The target is CpcD from the Terrabacteria group, or possibly one domain of it, with this sequence: MPSIESPVQICCPRLPLAIYREVRAHLRQVEGVEVELLPQMSLQFDYLQSQVGGIDIRYTQAATTQSVERVGQILAYYGDRYGSWQAI

Its site is mostly helical. One stretch presents R21, E22, R24, A25, H26, R28 and Q29, another presents Y47 and L48, and a third runs from R70 through Y77, Y78, R81 and Y82.

The starting design is an 84-residue minibinder: GKRLITEKDIREVAKHVFNGILDYEAYKKFGINTKKLIDELAQDFRNDLLMYAKEKNVELSEKTLEEIVELMRKIIEEAIKEHQ

The two are predicted to dock like this:
């Protein structure tokens, strides 16, 4: 089992809610990866603004080195298109 | 009392919500299971509507809620089909 730093908590400050949800979906389909969206300070609902403060990525014992590599590829893809991911 | 939410309002919001789903390069590159994606997004949308109704003190019947969510599923499915 690889020694994997977990959880990973990151954000992309201007990422729309819909894109956060798309990224979460991609990541959840990687073996051994659990993903949740982190709440913003405000709980007021607004379809046109992000209600997400970041993303929490956790690796289970089913994760492999391929899992970690795939997560990196997905995050890099979206980071290149929508803005760099920042550590929380 | 504000004006009632219309089907047109929901459809416009749905188009904005799905902007990222139309990233077909990512979809193809990473091999997403679209059935699972659609199920997750539909559940997210259902929860969004319930939170919206609670926050605005608006009543949504179960029937109306399911009709709106099903419309959203159809929009997502059609958008994905158009780019396969």
């Amino acid at each position: 089992m690889p020694s994997i730093e977990s959880p990973v908590q990151i954000c992309c400050p201007r990422l729309p809610l819909a894109i956060y949800r798309e990224v979460r979906a991609h990541l959840r389909q990687v073996e051994g990866v659990e993903v949740e969206l982190l709440p913003q300070m405000s709980l007021q609902f607004d379809y046109l603004q992000s209600q997400v403060g970041g993303i929490d990525i956790r690796y289970t014992q089913a994760a492999t080195t391929q899992s970690v590599e795939r997560v990196g590829q997905i995050l890099a893809y979206y980071g290149d298109r929508y803005g760099s991911w920042q550590a929380i | 009392g504000k004006r009632l939410i219309t089907e047109k309002d929901i459809r416009e919001v749905a188009k904005h919500v799905f902007n990222g789903i139309l990233d077909y390069e990512a979809y193809k590159k990473f091999g997403i299971n679209t059935k699972k994606l659609i199920d997750e997004l539909a559940q997210d949308f259902r929860n969004d509507l319930l939170m919206y109704a609670k926050e605005k003190n608006v009543e949504l019947s179960e029937k109306t809620l399911e009709e709106i969510v099903e419309l959203m599923r159809k929009i997502i499915e059609e958008a994905i089909k158009e780019h396969q």

Each trial alters the current lead, the best design so far, and is compared with it. All structures and outcomes here come from computation, not measurement.

Imagine a binder that differs from the start only by N33Q. How would its affinity compare? It is predicted to be lower, so the start remains the current lead. Binder N33, in a loop, makes a backbone hydrogen bond with target Q29, whereas glutamine only grazes that residue. Binder F30 also loses its packing against target H26, suggesting that the longer side chain unsettles the loop's fit.

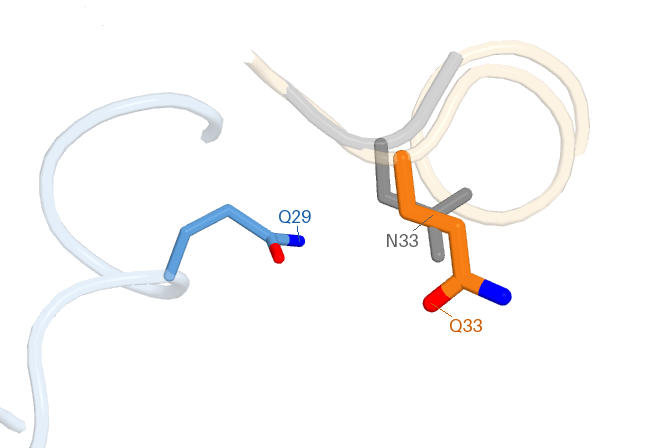
N33Q is shown beside target Q29, with the old side chain gray, the new one orange and the target residue blue. The close-ups each come from a single predicted structure, whose polar contacts are dashed; a bond that most other predictions lack is treated as absent in the text.

Suppose I21Y is introduced. What happens to binding? Predicted binding increases, and this variant becomes the current lead. Isoleucine and tyrosine at this binder loop position both merely brush target E22. Any benefit may be indirect: binder H16 gains a hydrogen bond to the backbone of target L48, and binder Y52 settles against target Y47.

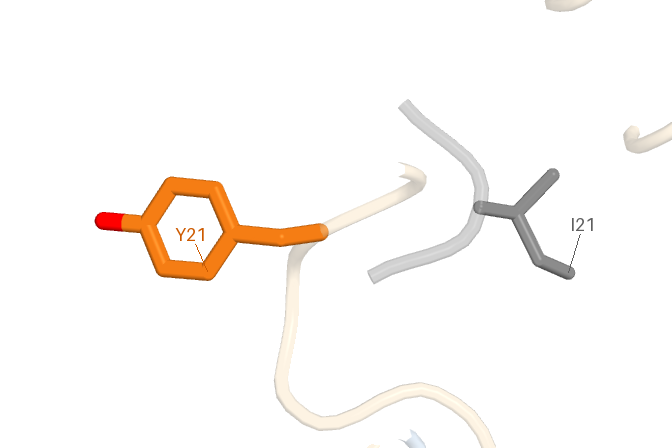
I21Y is shown with the old binder laid onto the new pose and no target residue near enough to draw.

If we swap in D23A/D44L, does the binder hold the target any differently? Yes, its modelled hold is far weaker, and the pair is dropped. In the binder's loop, A23 still rests on target Y77 but loses aspartate's hydrogen bond to it and the backbone hydrogen bond with target E22. In helix 3, L44 keeps contact with target R21 but gives up salt bridges to R21 and R24. Binder Y27 also parts from target E22. Both changes remove polar interactions, and this trial cannot divide the cost between them.

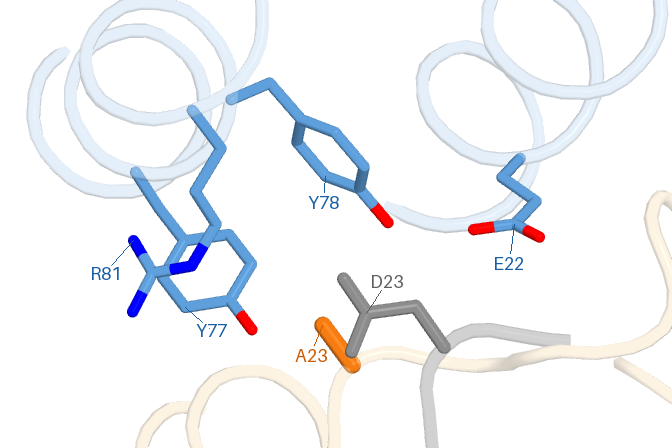
D23A is shown with target E22, Y77, Y78 and R81.

Is the D23L variant worse at binding than the current lead? Yes, it is predicted to be far worse, and it is not kept. Leucine loses the hydrogen bonds with target E22 and Y77 and the packing on Y77. Binder A26 and Y27 also lose their contacts with target Y78 and E22, respectively. New packing by binder N19 and L22 does not compensate, which suggests that a bulky nonpolar side chain fits position 23 poorly.

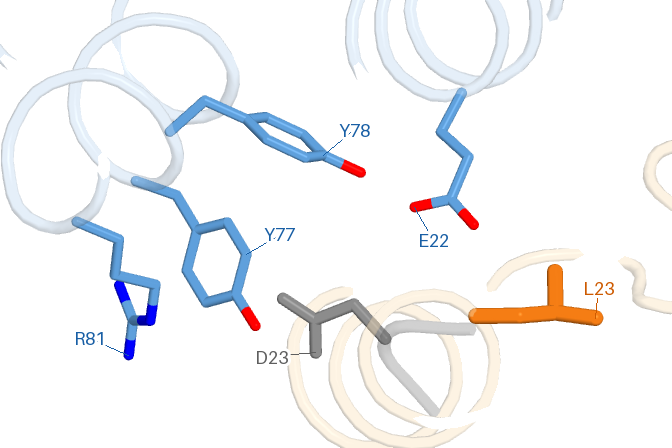
D23L is shown with target E22, Y77, Y78 and R81.

Can you tell whether Y21G improves affinity? Yes, computed affinity improves, and G21 joins the current lead. Tyrosine only skimmed target E22, and glycine only skims target A18 and I19, but nearby binder D23 gains a hydrogen bond to target Y82. Since both tyrosine and glycine outrank isoleucine, size alone is no explanation. The loop may sit more comfortably without a side chain that branches next to the backbone.

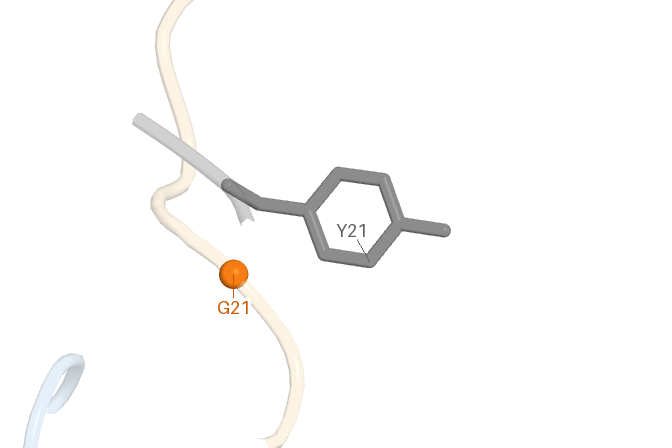
Y21G is shown with no target residue near enough to draw.

Does V17A help, hurt or make no difference? It is neutral in the prediction, so V17 stays. Either side chain, in binder helix 1, lies lightly against target L17, A18 and R21. Small gains elsewhere, such as binder D48 against target Y47, may offset losses such as binder A26 against target Y78.

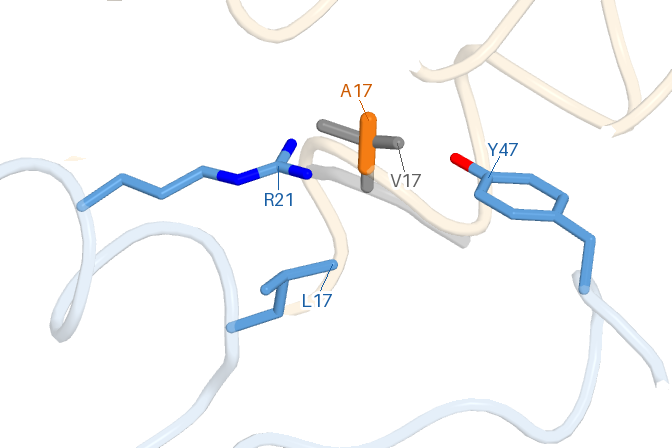
V17A is shown with target L17, R21 and Y47.

Imagine the current lead with H16W/Y27I. How would its affinity compare? It is predicted to be higher, and both changes are carried forward. In binder helix 1, tryptophan lies against target L48 as histidine did. In helix 2, isoleucine keeps tyrosine's packing on target E22 without its hydrogen bond, and binder A26 loses a backbone hydrogen bond with target Y77. The contacts do not explain the gain, and this trial credits neither change alone.

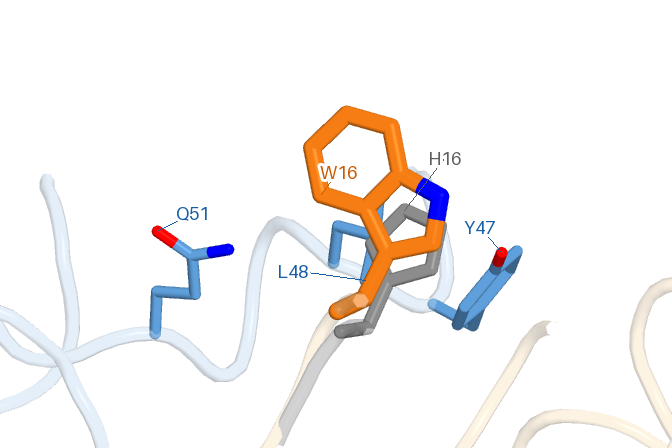
H16W is shown with target Y47, L48 and Q51.

Suppose E12V/E40F is introduced. What happens to binding? Predicted binding decreases, and the current lead stands. Binder position 12 has no lasting target contact in either form. In helix 3, E40 forms salt bridges with target R24 and R28, while phenylalanine only leans on target A25 and R28. Lost charge pairing is a plausible cause, although an indirect effect of E12V cannot be excluded.

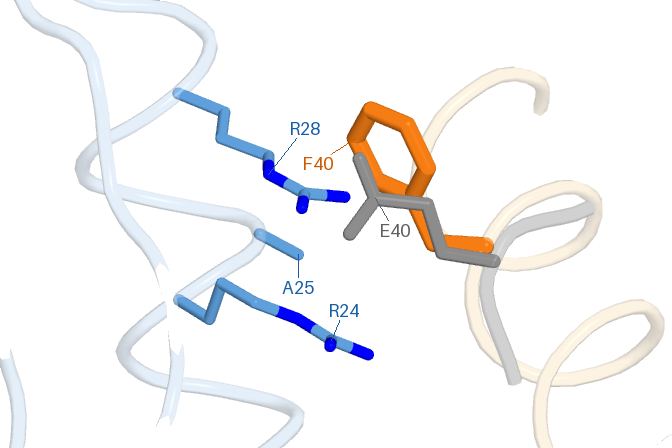
E40F is shown with target R24, A25 and R28.

If we swap in E12R/D48L, does the binder hold on any differently? Yes, it is expected to hold less well, so neither change is kept. Binder position 12 again makes no stable contact. D48, in helix 3, trades its salt bridge with target R21 for leucine's faint contact with target R21 and Q51, and binder M51 leaves target Y47. Removing an acid beside an arginine probably matters, but the two changes are not tested separately.

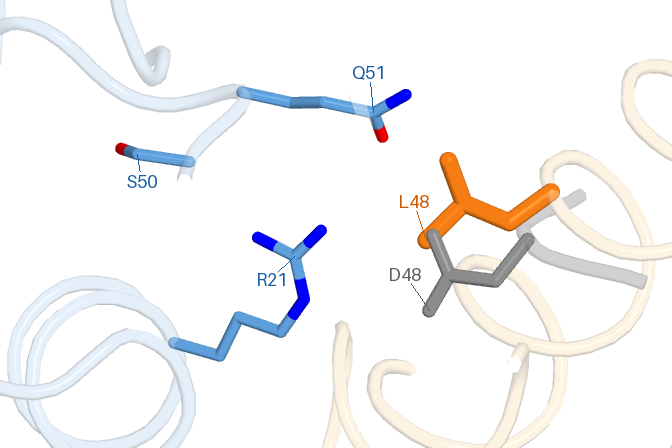
D48L is shown with target R21, S50 and Q51.

Is the E25D/M51A variant worse at binding than the current lead? No, it is computed to be about equivalent, and the current lead stays. In binder helix 2, the shorter acid at position 25 preserves the salt bridge with target R81. In helix 3, alanine loses methionine's contact with target Y47, which suggests that this piece of packing is dispensable.

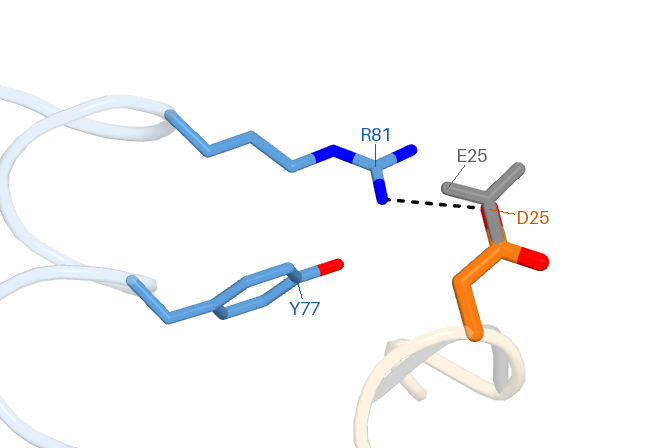
E25D is shown with target Y77 and R81.

Can you tell whether W16H/M51R improves affinity? No, predicted affinity is steady, and the pair is not adopted. Binder H16 rests on target L48 as tryptophan does, while position 51 moves from target Y47 to F45. Restoring histidine at no net cost hints that tryptophan is not essential, though the arginine could be masking a loss.

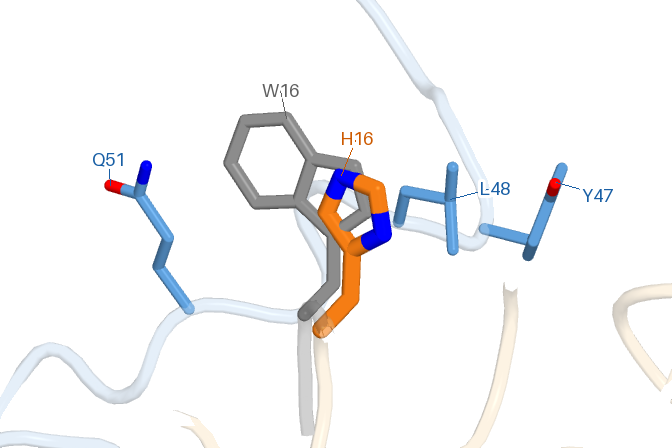
W16H is shown with target Y47, L48 and Q51.

How would you rate S61E: helpful, harmful or neutral? It is modelled as neutral, and S61 remains. Neither serine nor glutamate at this binder loop position stays in touch with the target, so the added charge presumably has nothing there to attract or repel.

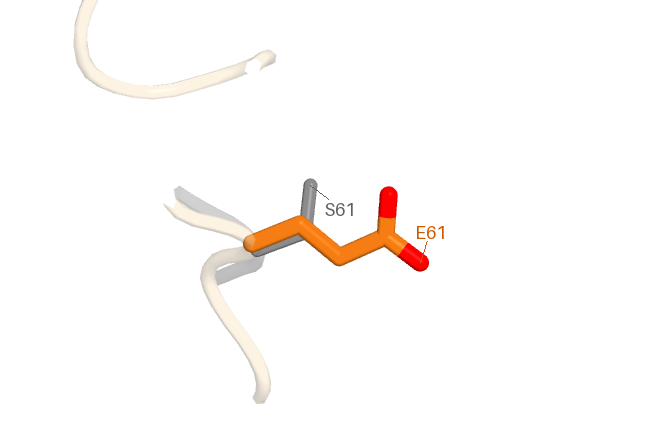
S61E is shown with no target residue near enough to draw.

Imagine a version that differs from the current lead only by D23T. How would its affinity compare? It is predicted to be comparable, so D23 is retained. Threonine gives up the salt bridge with target R81 and the hydrogen bond to target Y77, but keeps the hydrogen bond to target Y82 and the backbone one with E22. It also replaces a close approach of like charges with a further hydrogen bond to target E22. Set beside leucine, this suggests that compact size and hydrogen bonding matter more here than negative charge.

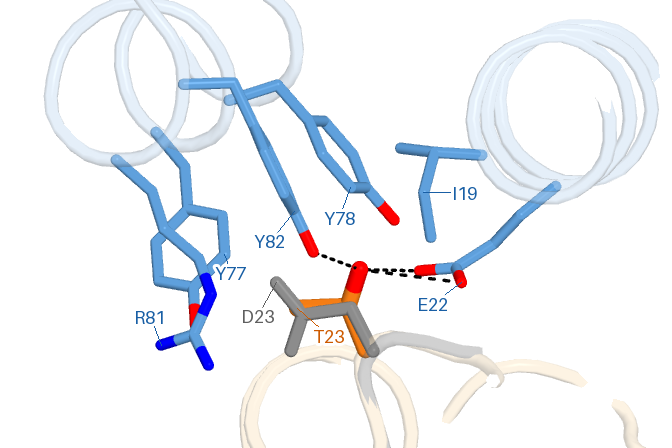
D23T is shown with target I19, E22, Y77, Y78, R81 and Y82.

Suppose D44H is introduced. What happens to binding? Computed binding stays put, as does the current lead. Histidine loses the salt bridges with target R21 and R24 but lies against both arginines. Binder L37, E40 and L41 also gain packing on target E22, R28 and R21, respectively, which may make up for the missing charge.

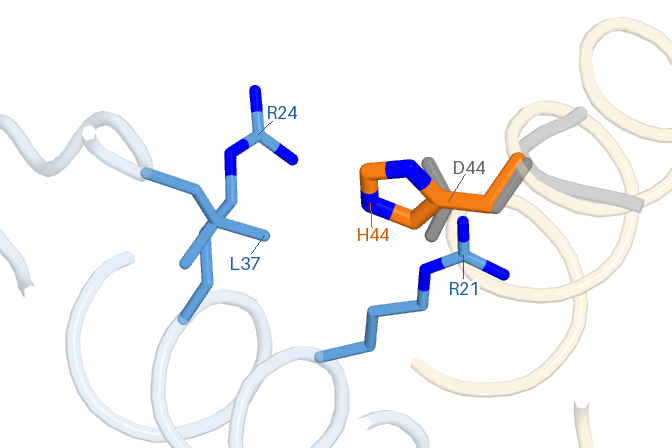
D44H is shown with target R21, R24 and L37.

If we swap in D23V/I32Q, does the binder hold on any differently? Yes, its predicted hold is far weaker, and the pair is discarded. Valine fits against target E22, Y77, Y78 and Y82 but makes no side-chain hydrogen bonds or salt bridge. In the loop after binder helix 2, glutamine loses isoleucine's packing on target H26 and scarcely reaches Q29. Salt bridges from binder E25 to target R81 and from binder E40 to target R24 also disappear. Valine resembles threonine without the hydroxyl, so lost polarity is a plausible cause, but I32Q could account for much of the drop.

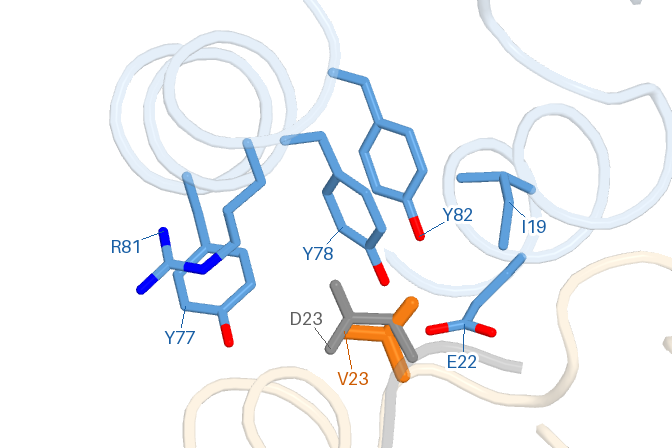
D23V is shown with target I19, E22, Y77, Y78, R81 and Y82.

Is the D44Q variant worse at binding than the current lead? No, it is predicted to be about equivalent, and D44 stays. Glutamine remains against target R21 without either salt bridge, while binder E40 and L41 again gain packing. With two replacements tolerated, position 44 seems not to need its charge. That points toward D23A in the earlier D23A/D44L result, although leucine at 44 is never tested alone.

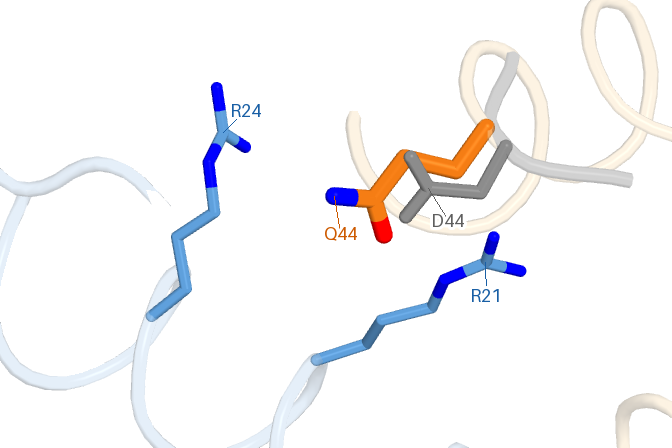
D44Q is shown with target R21 and R24.

Can you tell whether W16F improves affinity? No, modelled affinity is steady, and the binder keeps W16. Phenylalanine maintains the packing on target L48 and adds contact with target Q51. A smaller aromatic ring appears sufficient to cover this patch.

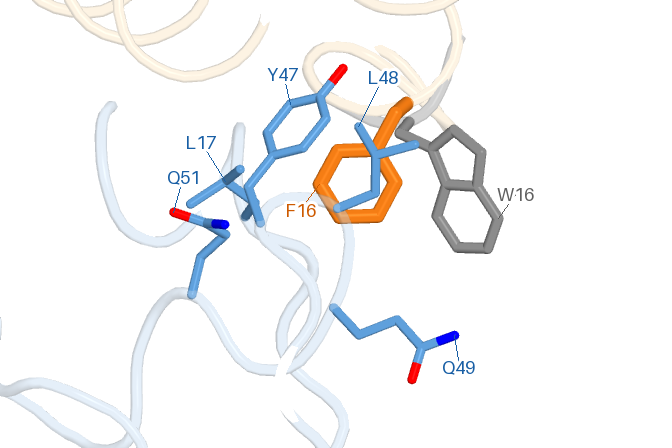
W16F is shown with target L17, Y47, L48, Q49 and Q51.

The best design overall comes from the seventh trial, differs from the start by H16W/I21G/Y27I, and is predicted to bind far better, with a confidently modelled interface. Its sequence is: GKRLITEKDIREVAKWVFNGGLDYEAIKKFGINTKKLIDELAQDFRNDLLMYAKEKNVELSEKTLEEIVELMRKIIEEAIKEHQ

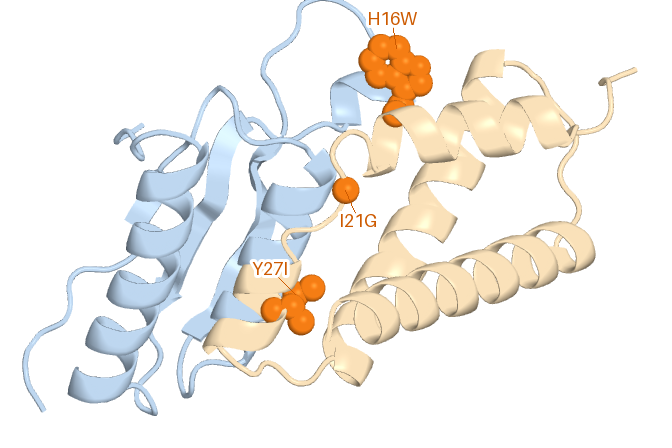
The whole final complex is shown with the target pale blue, the binder pale orange and the side chains that differ from the start as orange spheres.

For this target, the predictions favor a compact, hydrogen-bonding side chain at binder position 23, amid target E22, Y77, R81 and Y82. Aspartate and threonine both serve, whereas every variant with a nonpolar residue there fares far worse, though only leucine is tested alone. Nearby, binder position 21 does best with glycine, then tyrosine, then isoleucine, apparently through the fit of the loop.

Along binder helix 3, the predictions favor acids at 40 and 48, facing target R24/R28 and R21, respectively. Hydrophobic replacements are best avoided, with the caution that both come from paired changes. Binder position 44 accepts histidine or glutamine, so not every salt bridge is essential. Around target H26 and Q29, the favored designs keep binder F30 and I32 for packing, and asparagine rather than glutamine at 33.

Finally, the predictions favor an aromatic residue at binder position 16 against target L48, together with isoleucine at 27 against target E22. Binder positions 17, 25, 51 and 61 tolerate the changes tried, with little effect on predicted binding.